# Substitutions in a minibinder against a DUF2017 family protein

The target is a DUF2017 family protein from Amnibacterium, or possibly one domain of it.

Target sequence: MRILGEFHWKGGAIERRFTGAERKMIGNLATGLAETMATAEDPEAAEDAVLLRLLPVAVPEDPEASAEFADATRERLAAAKTEGANRVVADLEAAPGGVVRLDEEAAVVWVKALGDLRIALATRVGIENVQKASSPQGLVYAWLTWLQGSLVDALDAA

Starting binder sequence: MKIFIFSEEEIKKYGNRDELLEKALEVLREDPDNIEALDFIFNLVDAKPEFKDKVEEFLEKNKDKAEEEMFKFLRFFLRRI

Folding the sequences together gives this model.
Amino acid sequence: MRILGEFHWKGGAIERRFTGAERKMIGNLATGLAETMATAEDPEAAEDAVLLRLLPVAVPEDPEASAEFADATRERLAAAKTEGANRVVADLEAAPGGVVRLDEEAAVVWVKALGDLRIALATRVGIENVQKASSPQGLVYAWLTWLQGSLVDALDAA
Amino acid sequence: MKIFIFSEEEIKKYGNRDELLEKALEVLREDPDNIEALDFIFNLVDAKPEFKDKVEEFLEKNKDKAEEEMFKFLRFFLRRI
């Protein structure tokens, strides 16, 4: 996969041009993540490894309220991660000439979403496979890691 | 090194428990690119803002890692909450 330049500041926003292939890859991953998050309340998905990793249960000190609190927290977190994934898809679809422009708020959403995609990919494919740079999945994982770091560096430079 | 800090069994049992903040911070110190540790820290601080001070103290104690990308993002995230 051809890698374009890093995220950079231009005119008060962080920009990066995405190729059609890059947009399709992230779009597919982000759509898949949102679809997985949508199953968060399904009993049949209770053992889904991605849901387990991305939607950890917070347990309050009061055991009597524990289950209701955990369900509300899980639902809220699933909604937030879905919104982040959908934001990435929307930004890519709206990008004139493939150029994504992010203000600081959107950049934070993107960094979190890219992290979610990394966790989901590693979970689905297996840690062993994403660590092998020679595998297709390892290359995608490395690219997501690089892309996320590029965005963090741009945020830090602001 | 490790992408994940908890087994699936541990996640089912503990989730974002408060006592896990110190463990996640320790993992991030040893492996600054540990995305799961970072995700746990974000989720915990979002849910309980009083832990912000603990994370800021951790960043202060680990200034030698200030240029690691996940440390940069953690600093940026804390400024916005």
């Amino acid at each position: 996969m051809r890698i374009l330049g890093e995220f950079h500041w231009k005119g008060g926003a962080i920009e990066r041009r995405f190729t059609g292939a890059e947009r399709k890859m992230i779009g597919n991953l982000a759509t898949g993540l949102a679809e997985t998050m949508a199953t968060a309340e399904d009993p049949e998905a209770a053992e889904d490894a991605v849901l387990l990793r991305l939607l950890p249960v917070a347990v309050p000190e009061d055991p009597e309220a524990s289950a209701e609190f955990a369900d509300a927290t899980r639902e809220r977190l699933a909604a937030a991660k879905t919104e982040g994934a959908n934001r990435v898809v929307a930004d890519l679809e709206a990008a004139p000439g493939g150029v994504v422009r992010l203000d600081e708020e959107a950049a934070v959403v993107w960094v979190k979403a890219l992290g979610d995609l990394r966790i989901a990919l590693a979970t689905r494919v297996g840690i062993e496979n994403v660590q092998k740079a020679s595998s297709p999945q390892g290359l995608v994982y490395a690219w997501l890691t690089w892309l996320q770091g590029s965005l963090v560096d741009a945020l830090d430079a602001a | 090194m490790k992408i994940f800090i908890f087994s699936e069994e541990e996640i089912k049992k503990y989730g974002n428990r408060d006592e896990l903040l110190e463990k996640a911070l320790e993992v991030l110190r040893e492996d600054p690119d540990n995305i799961e540790a970072l995700d746990f820290i974000f989720n915990l601080v979002d849910a309980k803002p009083e832990f912000k001070d603990k994370v800021e103290e951790f960043l202060e104690k680990n200034k030698d890692k200030a240029e690691e990308e996940m440390f940069k993002f953690l600093r940026f995230f804390l400024r916005r909450i």

Every structure and outcome below was predicted by computer, not measured in an assay.

1. The first mutant, F6Q with N16F, was predicted to bind more weakly than the starting design, which remained the running best. Binder Phe6 had made a backbone hydrogen bond to target Arg53, while binder Asn16, also in a loop, only grazed target Val57. The mutant could not be placed reliably on the target, so its contacts offered no explanation.

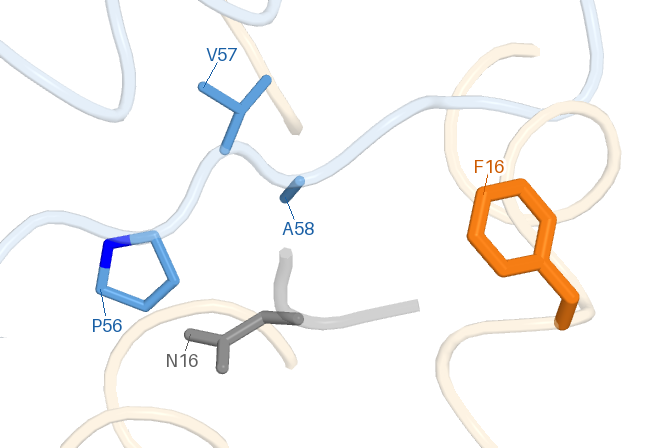
N16F laid onto the earlier pose near target Pro56, Val57 and Ala58, with the old side chain gray, the new one orange and target residues blue. These views use one predicted model apiece and draw its polar contacts as dashes; only those that persist from model to model count as bonds in the text.

2. F76Y, in binder helix 5, was predicted to strengthen binding. Phenylalanine had rested against target Glu104, Val108 and Leu155. Tyrosine kept the hydrophobic contacts and formed a hydrogen bond to Glu104. A ring tipped with a hydroxyl probably suited this boundary between nonpolar surface and an acidic side chain. The mutant became the running best.

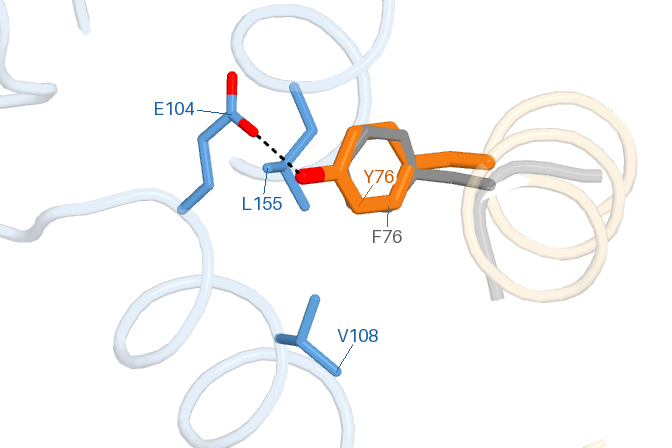
F76Y beside target Glu104, Val108 and Leu155.

3. Combining E8H and E36I weakened predicted binding, and neither was kept. In binder helix 1, His8 settled against target Leu52. In helix 3, Ile36 touched target Ile119 but gave up the glutamate's salt bridge to target Arg53. The binder also shifted, and its Phe4 left target Ala122, Thr123 and Ile127. These losses may have outweighed the new packing, although the two substitutions were not separated.

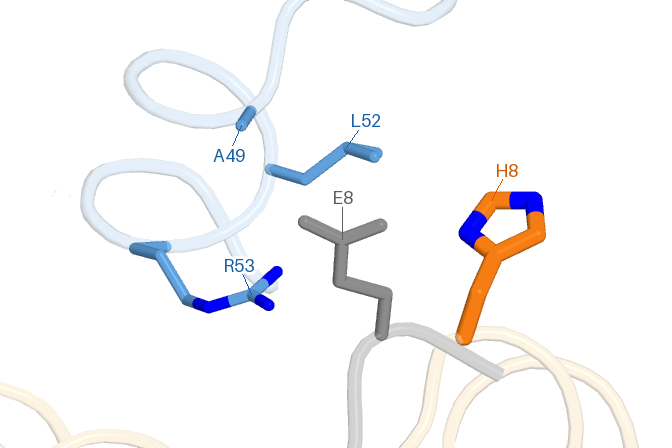
E8H near target Ala49, Leu52 and Arg53.

4. With R17E and F42L, binding was predicted to strengthen, and both were carried forward. Arg17, in binder helix 2, had lacked a steady partner, whereas glutamate lay against target Ala58. Position 42, in helix 3, only brushed target Lys112 before and after. The added contact may have helped, but neither substitution could be credited alone.

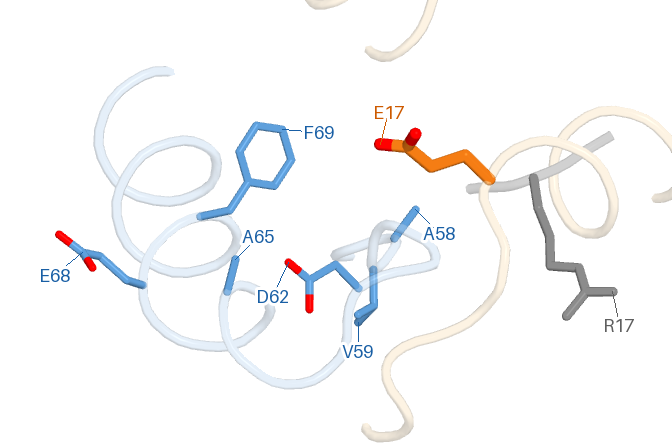
R17E with target Ala58, Val59, Phe69 and their neighbors.

5. L42N was predicted to weaken binding, so leucine stayed. Asparagine lost the light contact with target Lys112, and the binder moved. Its Ile35 left target Gly115 and Ile119, and its Asp39 lost a salt bridge to target Lys81. Asparagine favors helices less than leucine does, so it may have unsettled helix 3 despite the position's small direct role.

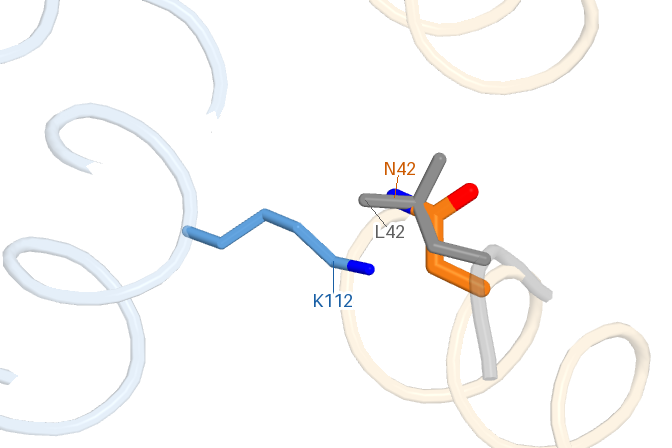
L42N next to target Lys112.

6. The pair N16E and A47D left predicted binding about the same and was not adopted. Binder Glu16 found no lasting partner, where asparagine had skimmed target Val59 and Glu61. Asp47, in binder helix 3, turned a marginal contact with target Arg76 into a salt bridge. Exposed charge pairs often yield little, because both partners are already well solvated by water, and that may have applied here.

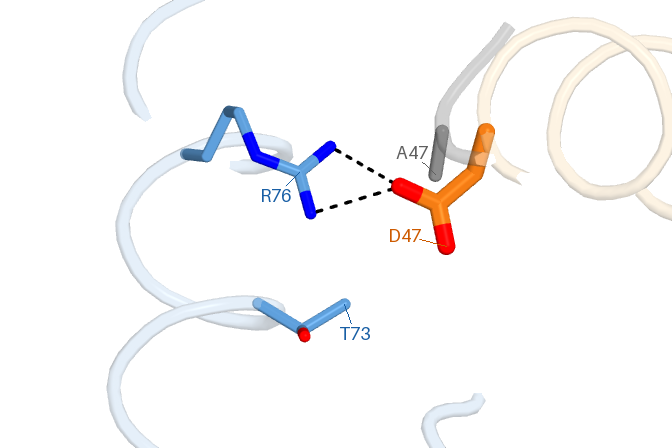
A47D near target Thr73 and Arg76.

7. E36M weakened modelled binding, and the running best kept its glutamate. Methionine lay against target Arg53 and Ile119 but could not form the salt bridge to Arg53. Together with the isoleucine in mutant 3, this suggested that hydrophobic contact was a poor exchange for an acidic group at this point on helix 3.

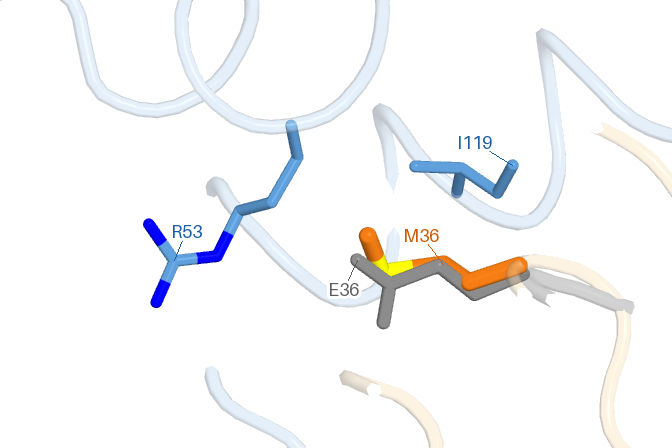
E36M with target Arg53 and Ile119.

8. For D46H, also in binder helix 3, the prediction was much weaker binding. Aspartate had formed a salt bridge with target Arg76 in the running best, while histidine made no consistent target contact. A bulkier, mostly neutral ring was presumably unable to replace a carboxylate facing a basic part of the target. Asp46 was retained.

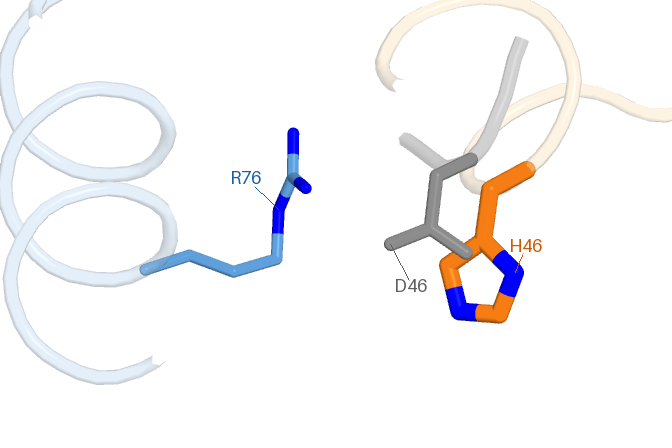
D46H beside target Arg76.

9. F73Y was predicted to weaken binding greatly and was set aside. Phe73, in binder helix 5, had nestled among target Val108, Val111, Lys112, Val152 and Leu155. Tyrosine lost the contacts with Val108 and Lys112. The likely problem was fitting a hydroxyl into a snug, largely nonpolar pocket. The same chemical change had helped at binder position 76, where the hydroxyl had an acidic partner.

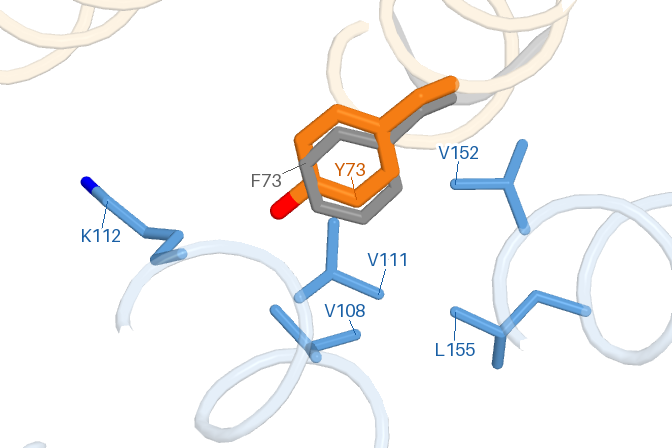
F73Y among target Val108, Val111, Lys112, Val152 and Leu155.

10. Together, I35L and L42P lowered predicted affinity, leaving the running best unchanged. Binder Leu35 kept contact with target Arg118 and Ile119 and exchanged Gly115 for Tyr141. Binder Pro42 still grazed target Lys112, but proline lacks the backbone hydrogen that a helix needs and may have distorted helix 3. Farther away, binder Tyr76 lost its hydrogen bond to target Glu104. Neither substitution was tested alone.

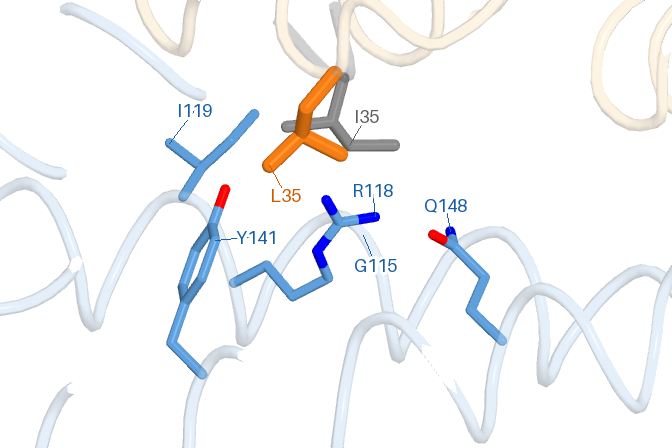
I35L near target Gly115, Arg118, Ile119 and Tyr141.

11. Y14K with I35K made no appreciable difference to predicted binding and was not carried forward. Binder Lys14 made closer contact with target Val59, while binder Lys35 lay against target Thr145 instead of Gly115, Arg118 and Ile119. The pose shifted, breaking the salt bridges from binder Glu36 and Asp39. A new hydrogen bond from binder Glu17 to the backbone of target Ala58 may have compensated, as may the separation of binder Asp39 from the like-charged target Asp116.

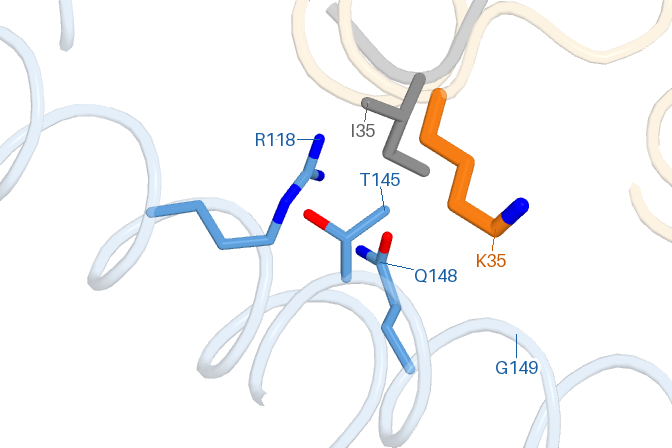
I35K near target Arg118, Thr145 and Gln148, with the old binder laid onto the new pose.

12. I3E, in the binder's N-terminal loop, was predicted to strengthen binding greatly and gave the new running best. Isoleucine had leaned on target Ala122 and Ile127, whereas glutamate scarcely reached Ile127. Elsewhere, binder Asp33 gained a backbone hydrogen bond to target Arg118, and binder Arg80 a salt bridge to target Glu104. That bridge had also appeared in mutants 6, 8 and 9 without an overall benefit. The contacts did not explain so large a gain.

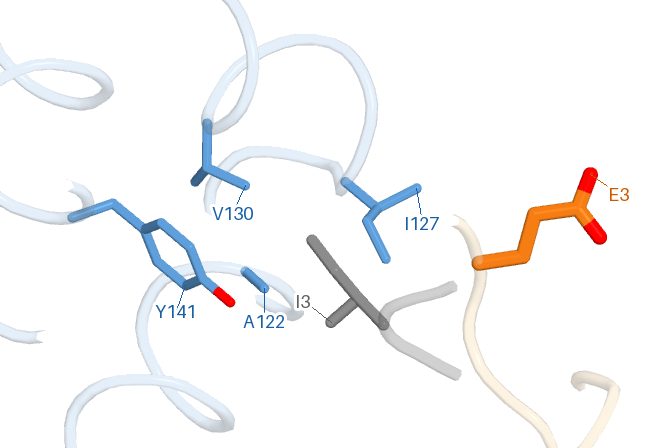
I3E with target Ala122, Ile127, Val130 and Tyr141.

13. Predicted binding held about level with I11M and K72I, and neither was retained. Met11, in binder helix 1, covered target Leu52 and Arg53 as isoleucine had. Ile72, in helix 5, traded a salt bridge with target Asp153 for contact with target Val152, and binder Arg75 lost its bridge to target Asp156. New packing may have balanced the lost charge pairs.

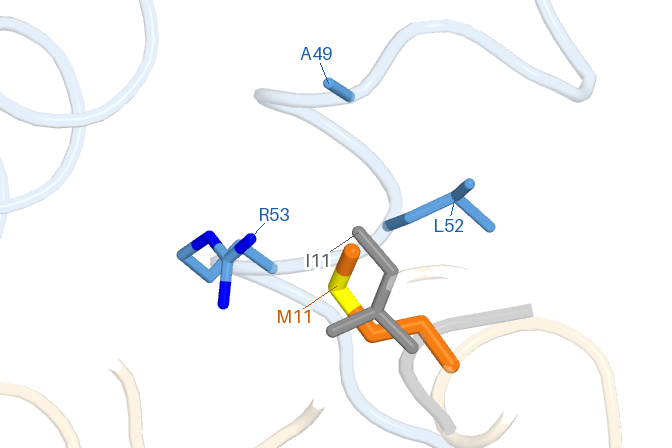
I11M beside target Ala49, Leu52 and Arg53.

14. F4Q was predicted to weaken binding, so the running best kept Phe4. Its ring had spanned target Arg53, Ala122, Thr123 and Ile127. Glutamine hydrogen-bonded to Arg53 but abandoned the rest, and binder Met1 lost its hold on target Ile127 and Gln131. The broad aromatic surface probably anchored the N-terminal loop better than the new polar contact could.

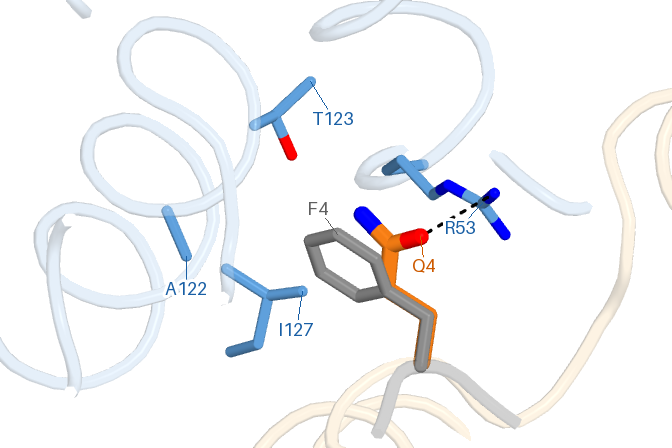
F4Q among target Arg53, Ala122, Thr123 and Ile127.

15. E3K and E8Y together were predicted to leave binding essentially unchanged, and the running best stood. Binder Lys3, like glutamate, only brushed target Ile127, while binder Tyr8 gained contact with target Ala49. Tolerance of the charge reversal hinted that mutant 12 owed more to replacing isoleucine with a polar residue than to negative charge, though Tyr8 could have masked a cost.

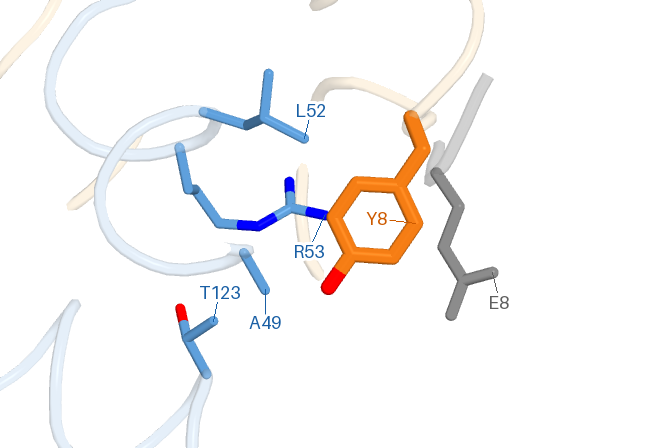
E8Y near target Ala49, Leu52, Arg53 and Thr123.

16. I11V with F73L sharply weakened predicted binding and was discarded. No dependable pose emerged, so new contacts could not be assessed. Both substitutions shrank binder side chains at the interface: Ile11 against target Leu52 and Arg53, and Phe73 in the pocket around target Val111 and Val152. Underfilling was a plausible cause, but the loss could not be assigned to either site.

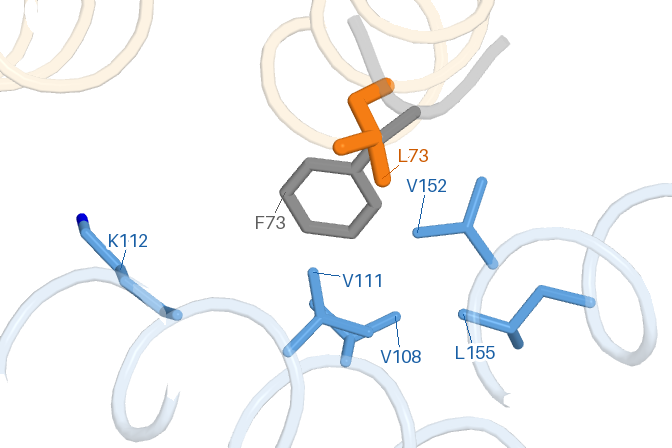
F73L with target Val108, Val111, Lys112, Val152 and Leu155.

The best design overall was mutant 12, which carried I3E, R17E, F42L and F76Y. It was predicted to bind far more strongly than the starting design, and its interface was modelled with confidence.

Final binder sequence: MKEFIFSEEEIKKYGNEDELLEKALEVLREDPDNIEALDFILNLVDAKPEFKDKVEEFLEKNKDKAEEEMFKFLRYFLRRI

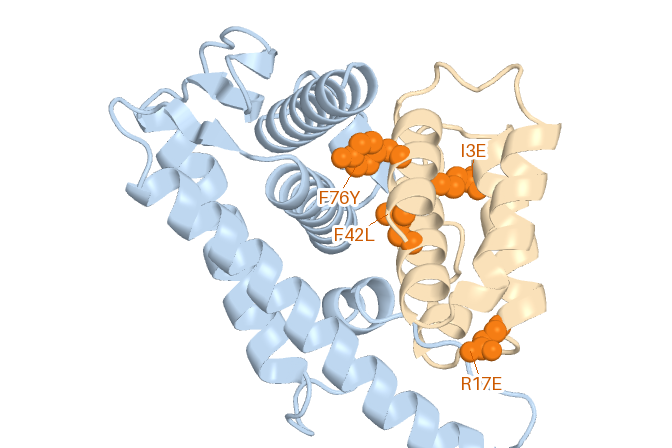
The final complex, with the target pale blue, the binder pale orange and side chains that differ from the start as orange spheres.

Against this target, the predictions favored aromatic residues matched to their surroundings. Binder position 73 preferred phenylalanine in a nonpolar pocket, position 76 preferred tyrosine within reach of target Glu104, and position 4 preferred phenylalanine across the patch between target Arg53 and Ile127. They also favored acidic residues on binder helix 3: Glu36 opposite target Arg53, and Asp46, although its bridge to target Arg76 was not evident in the final complex. At the margins, they favored a charged residue over isoleucine at binder position 3, and Glu17 together with Leu42.

The changes to avoid, on these predictions, were a hydroxyl at binder position 73, glutamine at 4, loss of the acid at 36 or 46, and poor helix formers at 42. Shrinking positions 11 and 73 together was also costly. An added salt bridge or hydrogen bond did not by itself ensure stronger predicted binding, so each is best weighed against the packing it displaces.